The target is the small ribosomal subunit protein bS6 of Trichlorobacter lovleyi, with the sequence: MRKYETIFILQPDLAEDDVKSVTDKVQDVVASLKGDFHRLDDWGTRKLAYAIRKFPRGRYYYLRFDGGAQLVAELERRLRLDEKVLRFLSVNITDEPEKKVAERKPVIEAAEAPEAAEAAAE

The starting binder is a nanobody (VHH), with the sequence: EVQLLESGGGEVQPGGSLRLSCAASGFTFSSRAMSWYRQAPGKQREWVSTIFTSGVTYYAESVKGRFTISRDNAKNTLYLQMSSLRAEDTAVYYCATTSPRVMAFRNPSDMAYWGQGTLVTVKP

Computed backbone of the complex, before any changes:
């Protein structure tokens, strides 16, 4: 088993049932492919570095799980096909130190939401 | 206000069964992952089982195959069916959940809300 993080971004202002359909799908994919689910965190709606499909904001989720490459491939396939999902990125963190993994949220937030800094620079 | 109230604890013989219940109120029950924890005398509180909003379940290795977690979203109630009970299962059992934005479950520090607990005693 390898360690993964997946960040995915949903359209802003989705109904809670639509959000639930995506987060349930993620839970189901990890379980059905015998993954080890650790956490799924709602990081809230944030400004994007650039608009995606004309959305200037997105609702960020952080998923931490263990699994094989087949799980990551299926997860990304499902996210790619879901119109509610604007963007996703998976990172293999198997060889990262525990301290670095614990610190990843601040680094990912800076990298995934530079739009506020770009917009303010104008 | 979030409230969690456990019931169903008691004394049983080894090999016996019990069903624990947790009545939940003060939040949207169907939108939260729900967990059972237990604390034996003199030990740290430990994770037992979790059921997610999708219905996906996870179990600690020590209870896998003997315990079944379930939920009834219409009744806002979480259950733990325990079977093949052993002396080492003697503990106070707690219902717990996270804050709304978090679905994590393996550490007591992941939980934001706890019930008062229900005592399960398996006679030696």
């Amino acid at each position: 088993m390898r360690k993964y993080e997946t960040i995915f971004i949903l359209q802003p202002d989705l109904a809670e049932d639509d959000v639930k359909s995506v987060t349930d799908k993620v839970q189901d994919v990890v379980a059905s492919l015998k993954g080890d689910f650790h956490r799924l965190d709602d990081w809230g709606t944030r400004k994007l570095a650039y608009a995606i499909r004309k959305f200037p904001r997105g609702r960020y989720y952080y998923l931490r799980f263990d699994g094989g490459a087949q799980l990551v491939a299926e997860l990304e396939r499902r996210l790619r096909l879901d119109e509610k999902v604007l963007r996703f990125l998976s990172v293999n963190i198997t060889d990262e130190p525990e301290k670095k993994v614990a610190e990843r949220k601040p680094v990912i937030e800076a990298a995934e939401a530079p739009e506020a800094a770009e917009a303010a620079a104008e | 206000e979030v409230q969690l109230l456990e019931s169903g604890g008691g004394e049983v013989q080894p090999g016996g069964s019990l069903r624990l219940s947790c009545a939940a109120s003060g939040f949207t029950f169907s939108s939260r992952a729900m967990s059972w924890y237990r604390q034996a005398p003199g030990k740290q509180r430990e994770w037992v089982s979790t059921i997610f909003t999708s219905g996906v379940t996870y179990y600690a290795e020590s209870v896998k195959g003997r315990f079944t977690i379930s939920r009834d979203n219409a009744k806002n109630t979480l259950y733990l069916q325990m079977s093949s009970l052993r002396a080492e299962d003697t503990a106070v059992y707690y219902c717990a959940t996270t804050s709304p934005r978090v679905m994590a479950f393996r550490n007591p520090s992941d939980m934001a809300y706890w019930g008062q607990g229900t005592l399960v005693t398996v006679k030696p």

The site spans a target helix, carrying K20, D24, Q27, D28 and A31, and a strand running from D36 to G44. The nanobody's CDR2 loop lies against the helix and reaches target F37, while CDR3 follows the strand, pairing backbone to backbone with L40 and D42. Numbering is sequential along each chain and follows no antibody scheme. Nothing here has been assayed: all structures and effects on binding are a model's predictions.

Each round mutates the working design, the best so far. The first is F52→Y + S54→H, in CDR2. F52 rests against target Q27 and F37, while S54 fits against D24 and hydrogen-bonds to Q27 and D28. The result is a large predicted loss. The model cannot place this variant reliably, so there are no new contacts to read. Crowding by the larger side chains is plausible, but their effects cannot be separated.

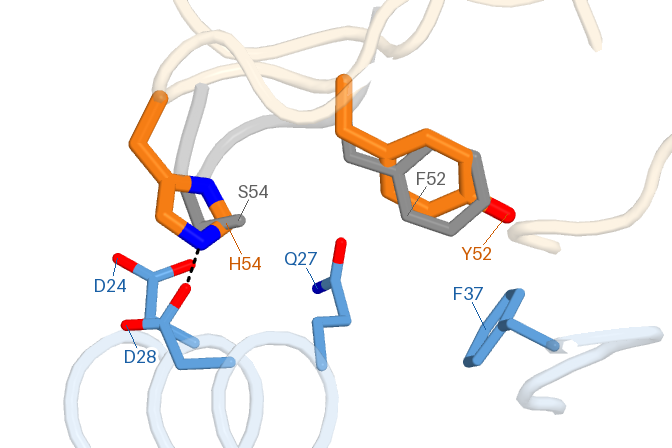
F52→Y + S54→H, with old side chains in gray, new ones in orange, and target D24, Q27, D28 and F37 in blue. Dashes in these pictures mark polar contacts in a single prediction; the discussion ignores those that don't recur across predictions.

V102→T alters a CDR3 residue that only grazes target R39, L40 and D41. It gives a slight predicted gain and enters the working design. Threonine keeps valine's branched shape and adds a hydroxyl that hydrogen-bonds to D41, which may account for the small benefit.

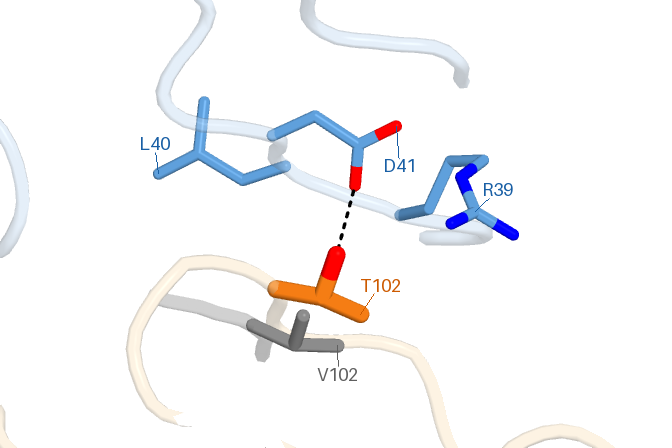
V102→T beside target R39, L40 and D41.

T102→V + F105→Y removes that hydroxyl and adds one to the CDR3 ring lying against target F37. The pair slightly underperforms in silico and is dropped. Y105 hydrogen-bonds to target D36 and the F37 backbone, while binder R106 loses its own bond to that backbone and position 102 its bond to D41. The new bonds may merely replace old ones, and the reversion alone could explain the deficit.

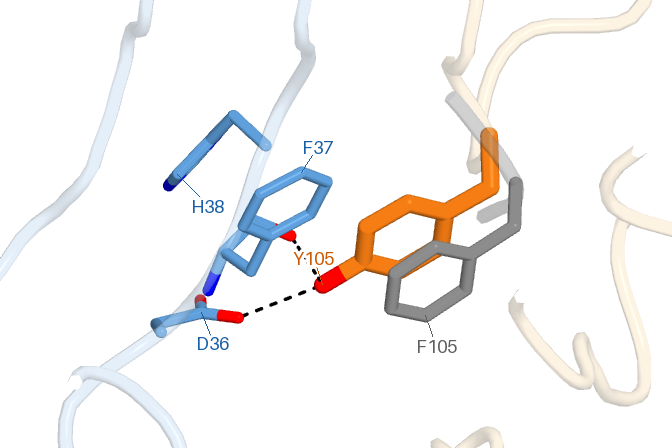
F105→Y beside target D36, F37 and H38.

In the working design, CDR3 residue R101 pairs with the backbone of target D42 and forms salt bridges to D42 and E112. The mutation R101→V brings a predicted loss. Valine retains the backbone pairing and still touches D42, but the salt bridges are gone, suggesting that a long, positive side chain suits these acidic surroundings.

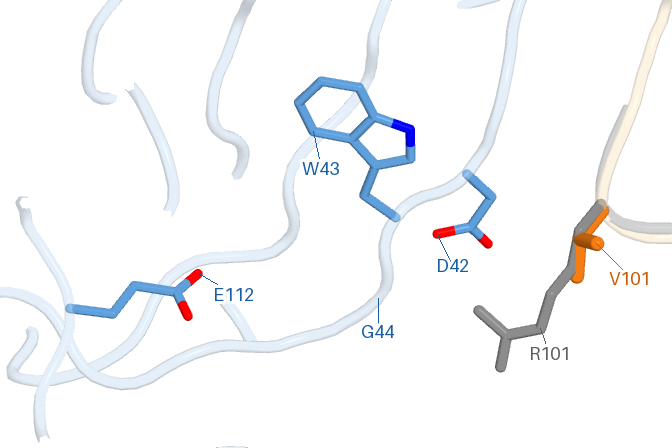
R101→V with target D42, W43, G44 and E112.

T53→H replaces a CDR2 threonine that hydrogen-bonds to target D24 and Q27. This variant underperforms in silico. Histidine bonds to target K20 and D24, but no longer to Q27, and its binder neighbor S54 also loses its hydrogen bonds to Q27. The ring seems to win its contacts by unsettling the loop's fit on the helix.

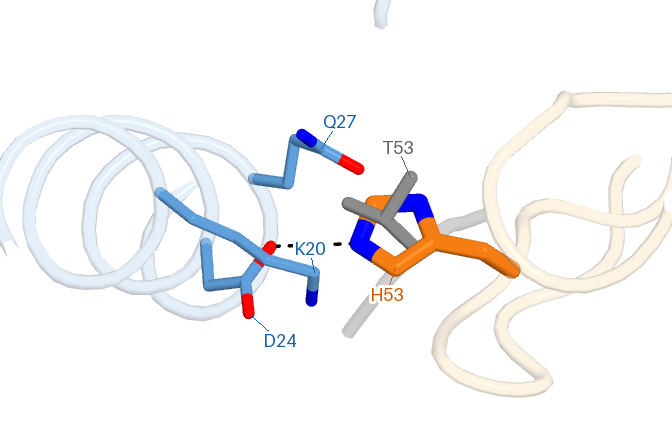
T53→H beside target K20, D24 and Q27.

S31→N + S99→G changes residues in CDR1 and CDR3, neither in steady contact with the target. The pair outperforms the working design in silico, and both mutations are carried forward. N31 only brushes target E16 and K20, and G99 makes no lasting contact, so the contacts do not explain the gain. An effect on loop shape is possible, though neither mutation can be credited alone.

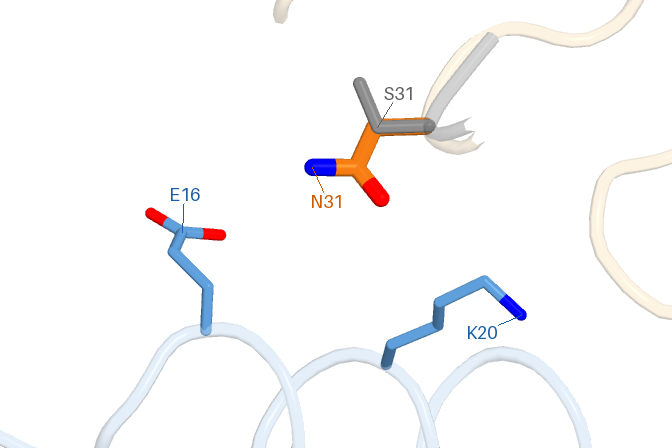
S31→N with target E16 and K20.

R101→K + M103→Y involves the CDR3 residues that pair with the target strand, R101 touching D42 and M103 touching L40. A large predicted loss follows. The backbone pairing survives, and Y103 meets target Q27 and F37 as well as L40, but binder S54 loses a backbone hydrogen bond to D24. A rigid ring between helix and strand may disturb CDR2, although this round alone cannot assign the blame.

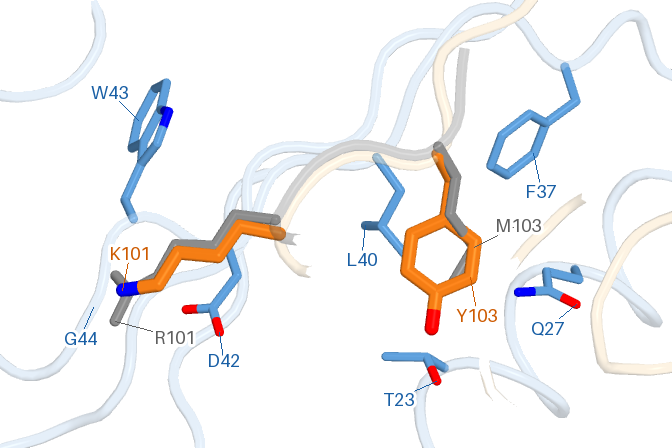
R101→K + M103→Y among target Q27, F37, L40 and D42.

F52→T exchanges the ring lying on target Q27 and F37 for a small polar group. Predicted binding is about unchanged, and the working design keeps F52. T52 hydrogen-bonds to Q27 and binder M103 comes against that residue too, while M103's packing on L40 and CDR2 hydrogen bonds to D24 disappear. Gains and losses apparently cancel, which implies that the aromatic ring is dispensable.

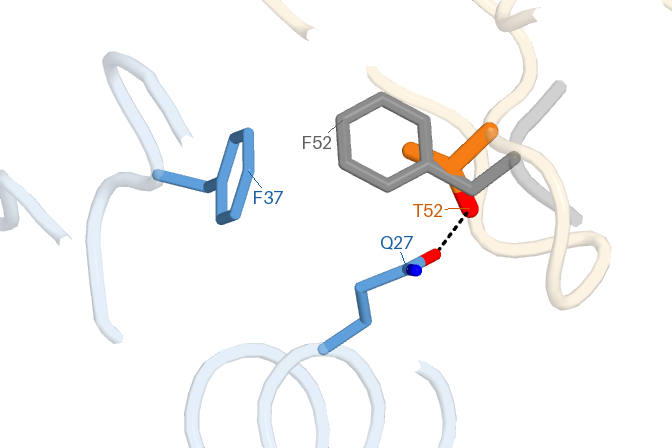
F52→T beside target Q27 and F37.

R101→K is next made alone, at the residue that lies along target D42. The variant draws level in silico and is not adopted. Lysine preserves the backbone pairing and packing, and binder N31 gains a hydrogen bond to target E16. Either long, positive side chain appears to serve where valine does not. This also points to M103→Y as the likely cause of the loss when the two are combined.

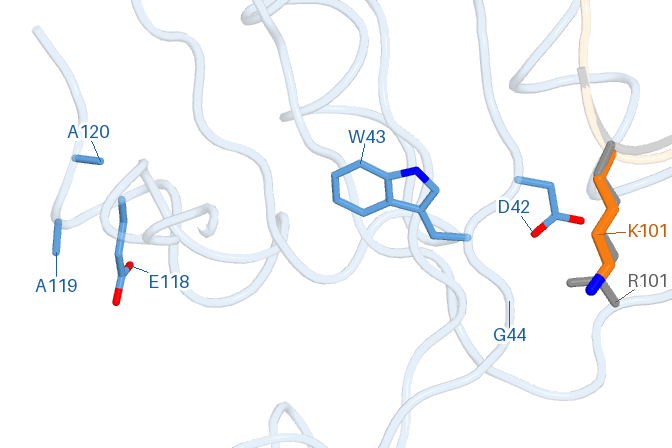
R101→K with target D42 to G44 and E118 to A120.

T102→Q lengthens the side chain that hydrogen-bonds to target D41. The prediction hardly moves, so threonine stays. Glutamine only skims R39, L40 and D41, as valine does. Since the hydrogen bond goes at no evident cost, it is probably a minor contribution and an uncertain explanation for threonine's earlier edge.

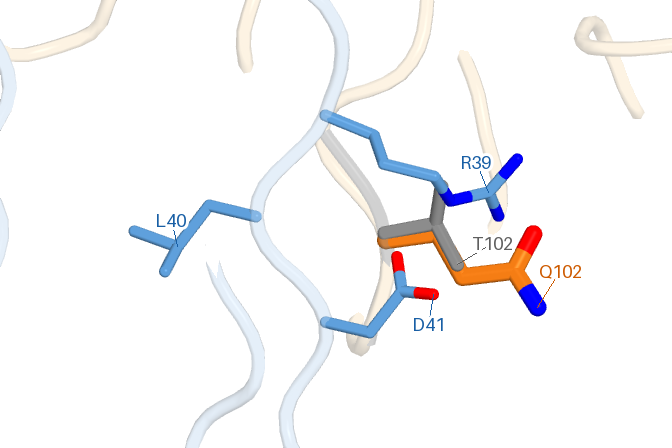
T102→Q beside target R39, L40 and D41.

S54→Q + D110→Y alters the serine bonded to target D24, Q27 and D28, together with a CDR3 aspartate that at this stage is only loosely in touch with R39. The predicted loss is large. Q54 still bonds to the same helix residues, but Y110 finds no steady partner. Binder T53 loses its bond to Q27, and binder Y58 and A104 their packing on F37 and R39. Either larger side chain might shift the nanobody on the site.

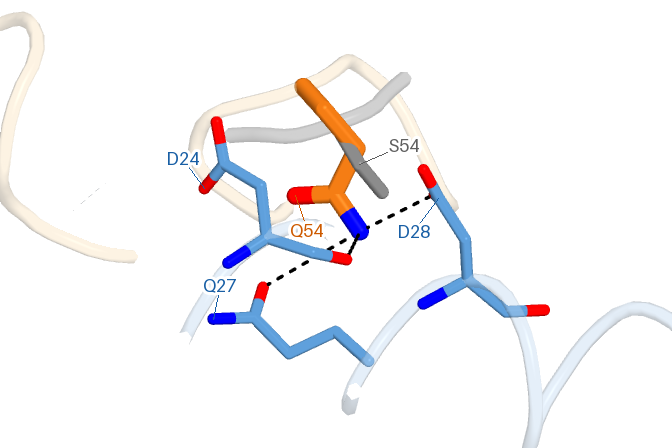
S54→Q beside target D24, Q27 and D28.

V56→T puts a hydroxyl on the CDR2 side chain that covers target A31. In silico, it underperforms the working design. Threonine stays against A31 and even adds a hydrogen bond to D28. A likely reading is that this bond does not repay the cost of stripping water from a polar group beside alanine's nonpolar methyl.

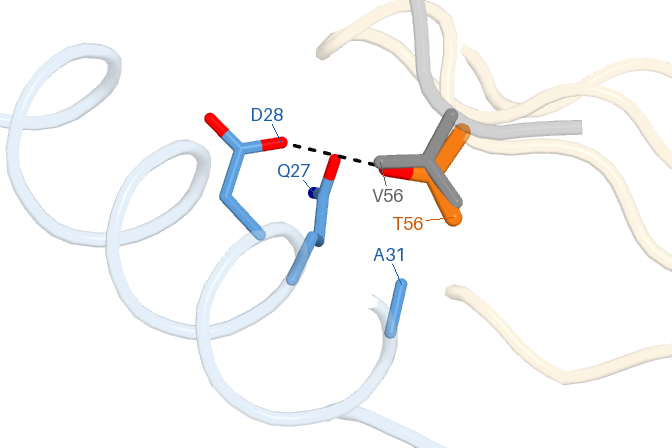
V56→T beside target Q27, D28 and A31.

T53→Y + R106→H affects both main binding loops. T53 bonds to target D24 and Q27, while R106 forms a salt bridge with D36 and a hydrogen bond to the F37 backbone. The variant underperforms by a wide margin in silico, and no trustworthy bound arrangement emerges. Bulk at 53 is a reasonable suspect, given the histidine result, but losing arginine's reach and charge could matter as much.

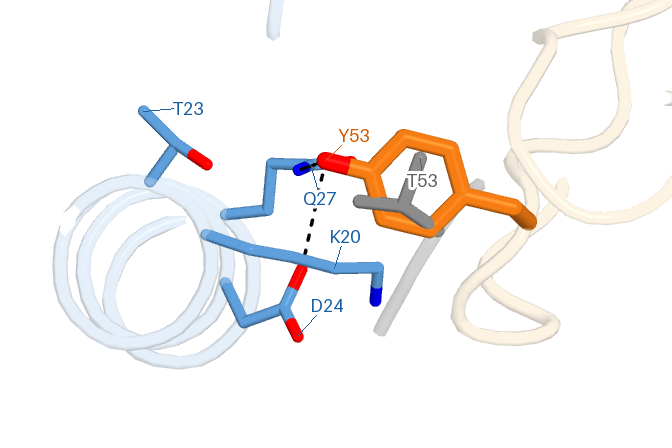
T53→Y with target K20, T23, D24 and Q27.

F52→L places an aliphatic side chain where the ring meets target Q27 and F37. It yields a predicted gain and joins the working design. Leucine keeps both contacts and binder M103 now reaches Q27, although T102 lets go of D41. Threonine also admits M103 but gives up the packing, so leucine may succeed by making room while remaining large and nonpolar enough to cover F37.

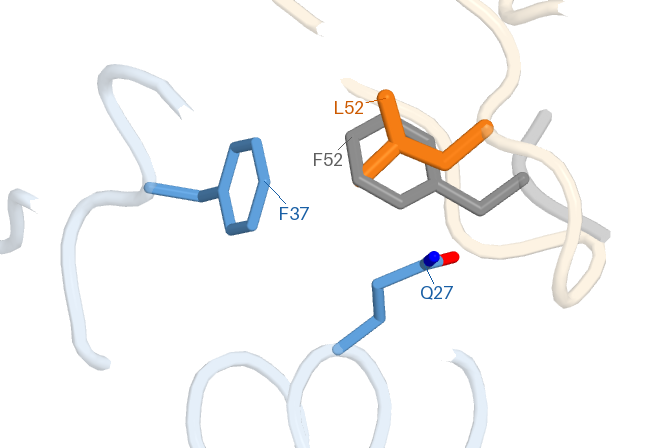
F52→L beside target Q27 and F37.

S54→G + F105→Y removes the side chain bonded to target Q27 and D28 and adds a hydroxyl to the ring against F37. Together they produce a large predicted loss. G54 retains only its backbone bond to Q27, and binder T53 loses its bond to D24. Y105 again bonds to D36 and takes over the F37 backbone from R106. Because the earlier variant containing Y105 slips only slightly, the missing serine is the likelier cause, though it is not isolated.

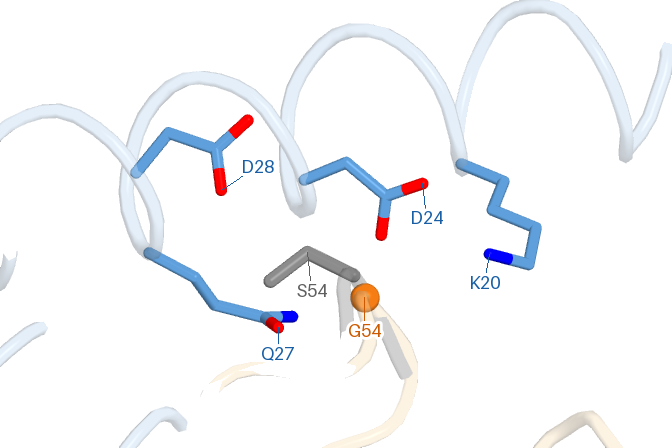
S54→G with target K20, D24, Q27 and D28.

The best design overall carries S31→N + F52→L + S99→G + V102→T. It far outperforms the start in silico, and its interface is modelled with confidence. Its sequence is: EVQLLESGGGEVQPGGSLRLSCAASGFTFSNRAMSWYRQAPGKQREWVSTILTSGVTYYAESVKGRFTISRDNAKNTLYLQMSSLRAEDTAVYYCATTGPRTMAFRNPSDMAYWGQGTLVTVKP

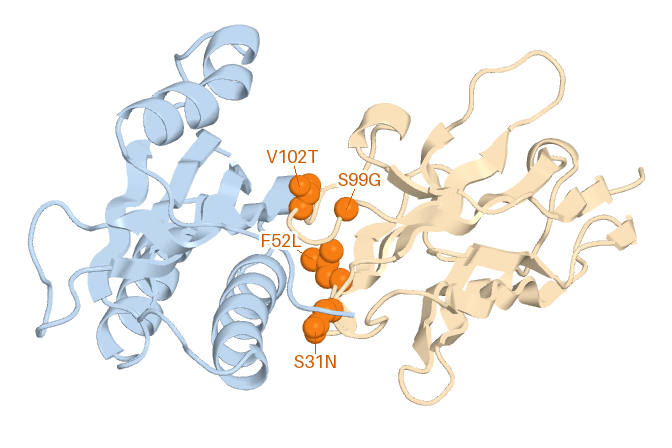
The whole final complex, with the target in pale blue, the binder in pale orange, and side chains that differ from the start as orange spheres.

Against the target helix, the predictions favor small hydroxyl-bearing residues at binder positions 53 and 54, hydrogen-bonded among D24, Q27 and D28, with a nonpolar valine at 56 over A31. Leucine is the best of the residues tried at 52, where it joins binder Y58, M103 and F105 around target F37.

Along the strand, they favor backbone pairing through binder positions 101 and 103, with arginine or lysine at 101 beside target D42 and flexible methionine at 103 on L40. Position 102 is tolerant, with threonine slightly ahead of valine. The best design keeps salt bridges from binder R106 to target D36 and from binder D110 to target R39, though neither is tested alone, and N31 and G99 are favored as a pair.

The changes to avoid, by these predictions, are bulk at 53, polarity at 56 and a short neutral residue at 101. On the weaker evidence of paired mutations, so are a ring at 103 and either enlarging or removing the side chain at 54. An added hydrogen bond is no assurance of a predicted gain on this site, particularly when it costs neighboring residues their existing contacts.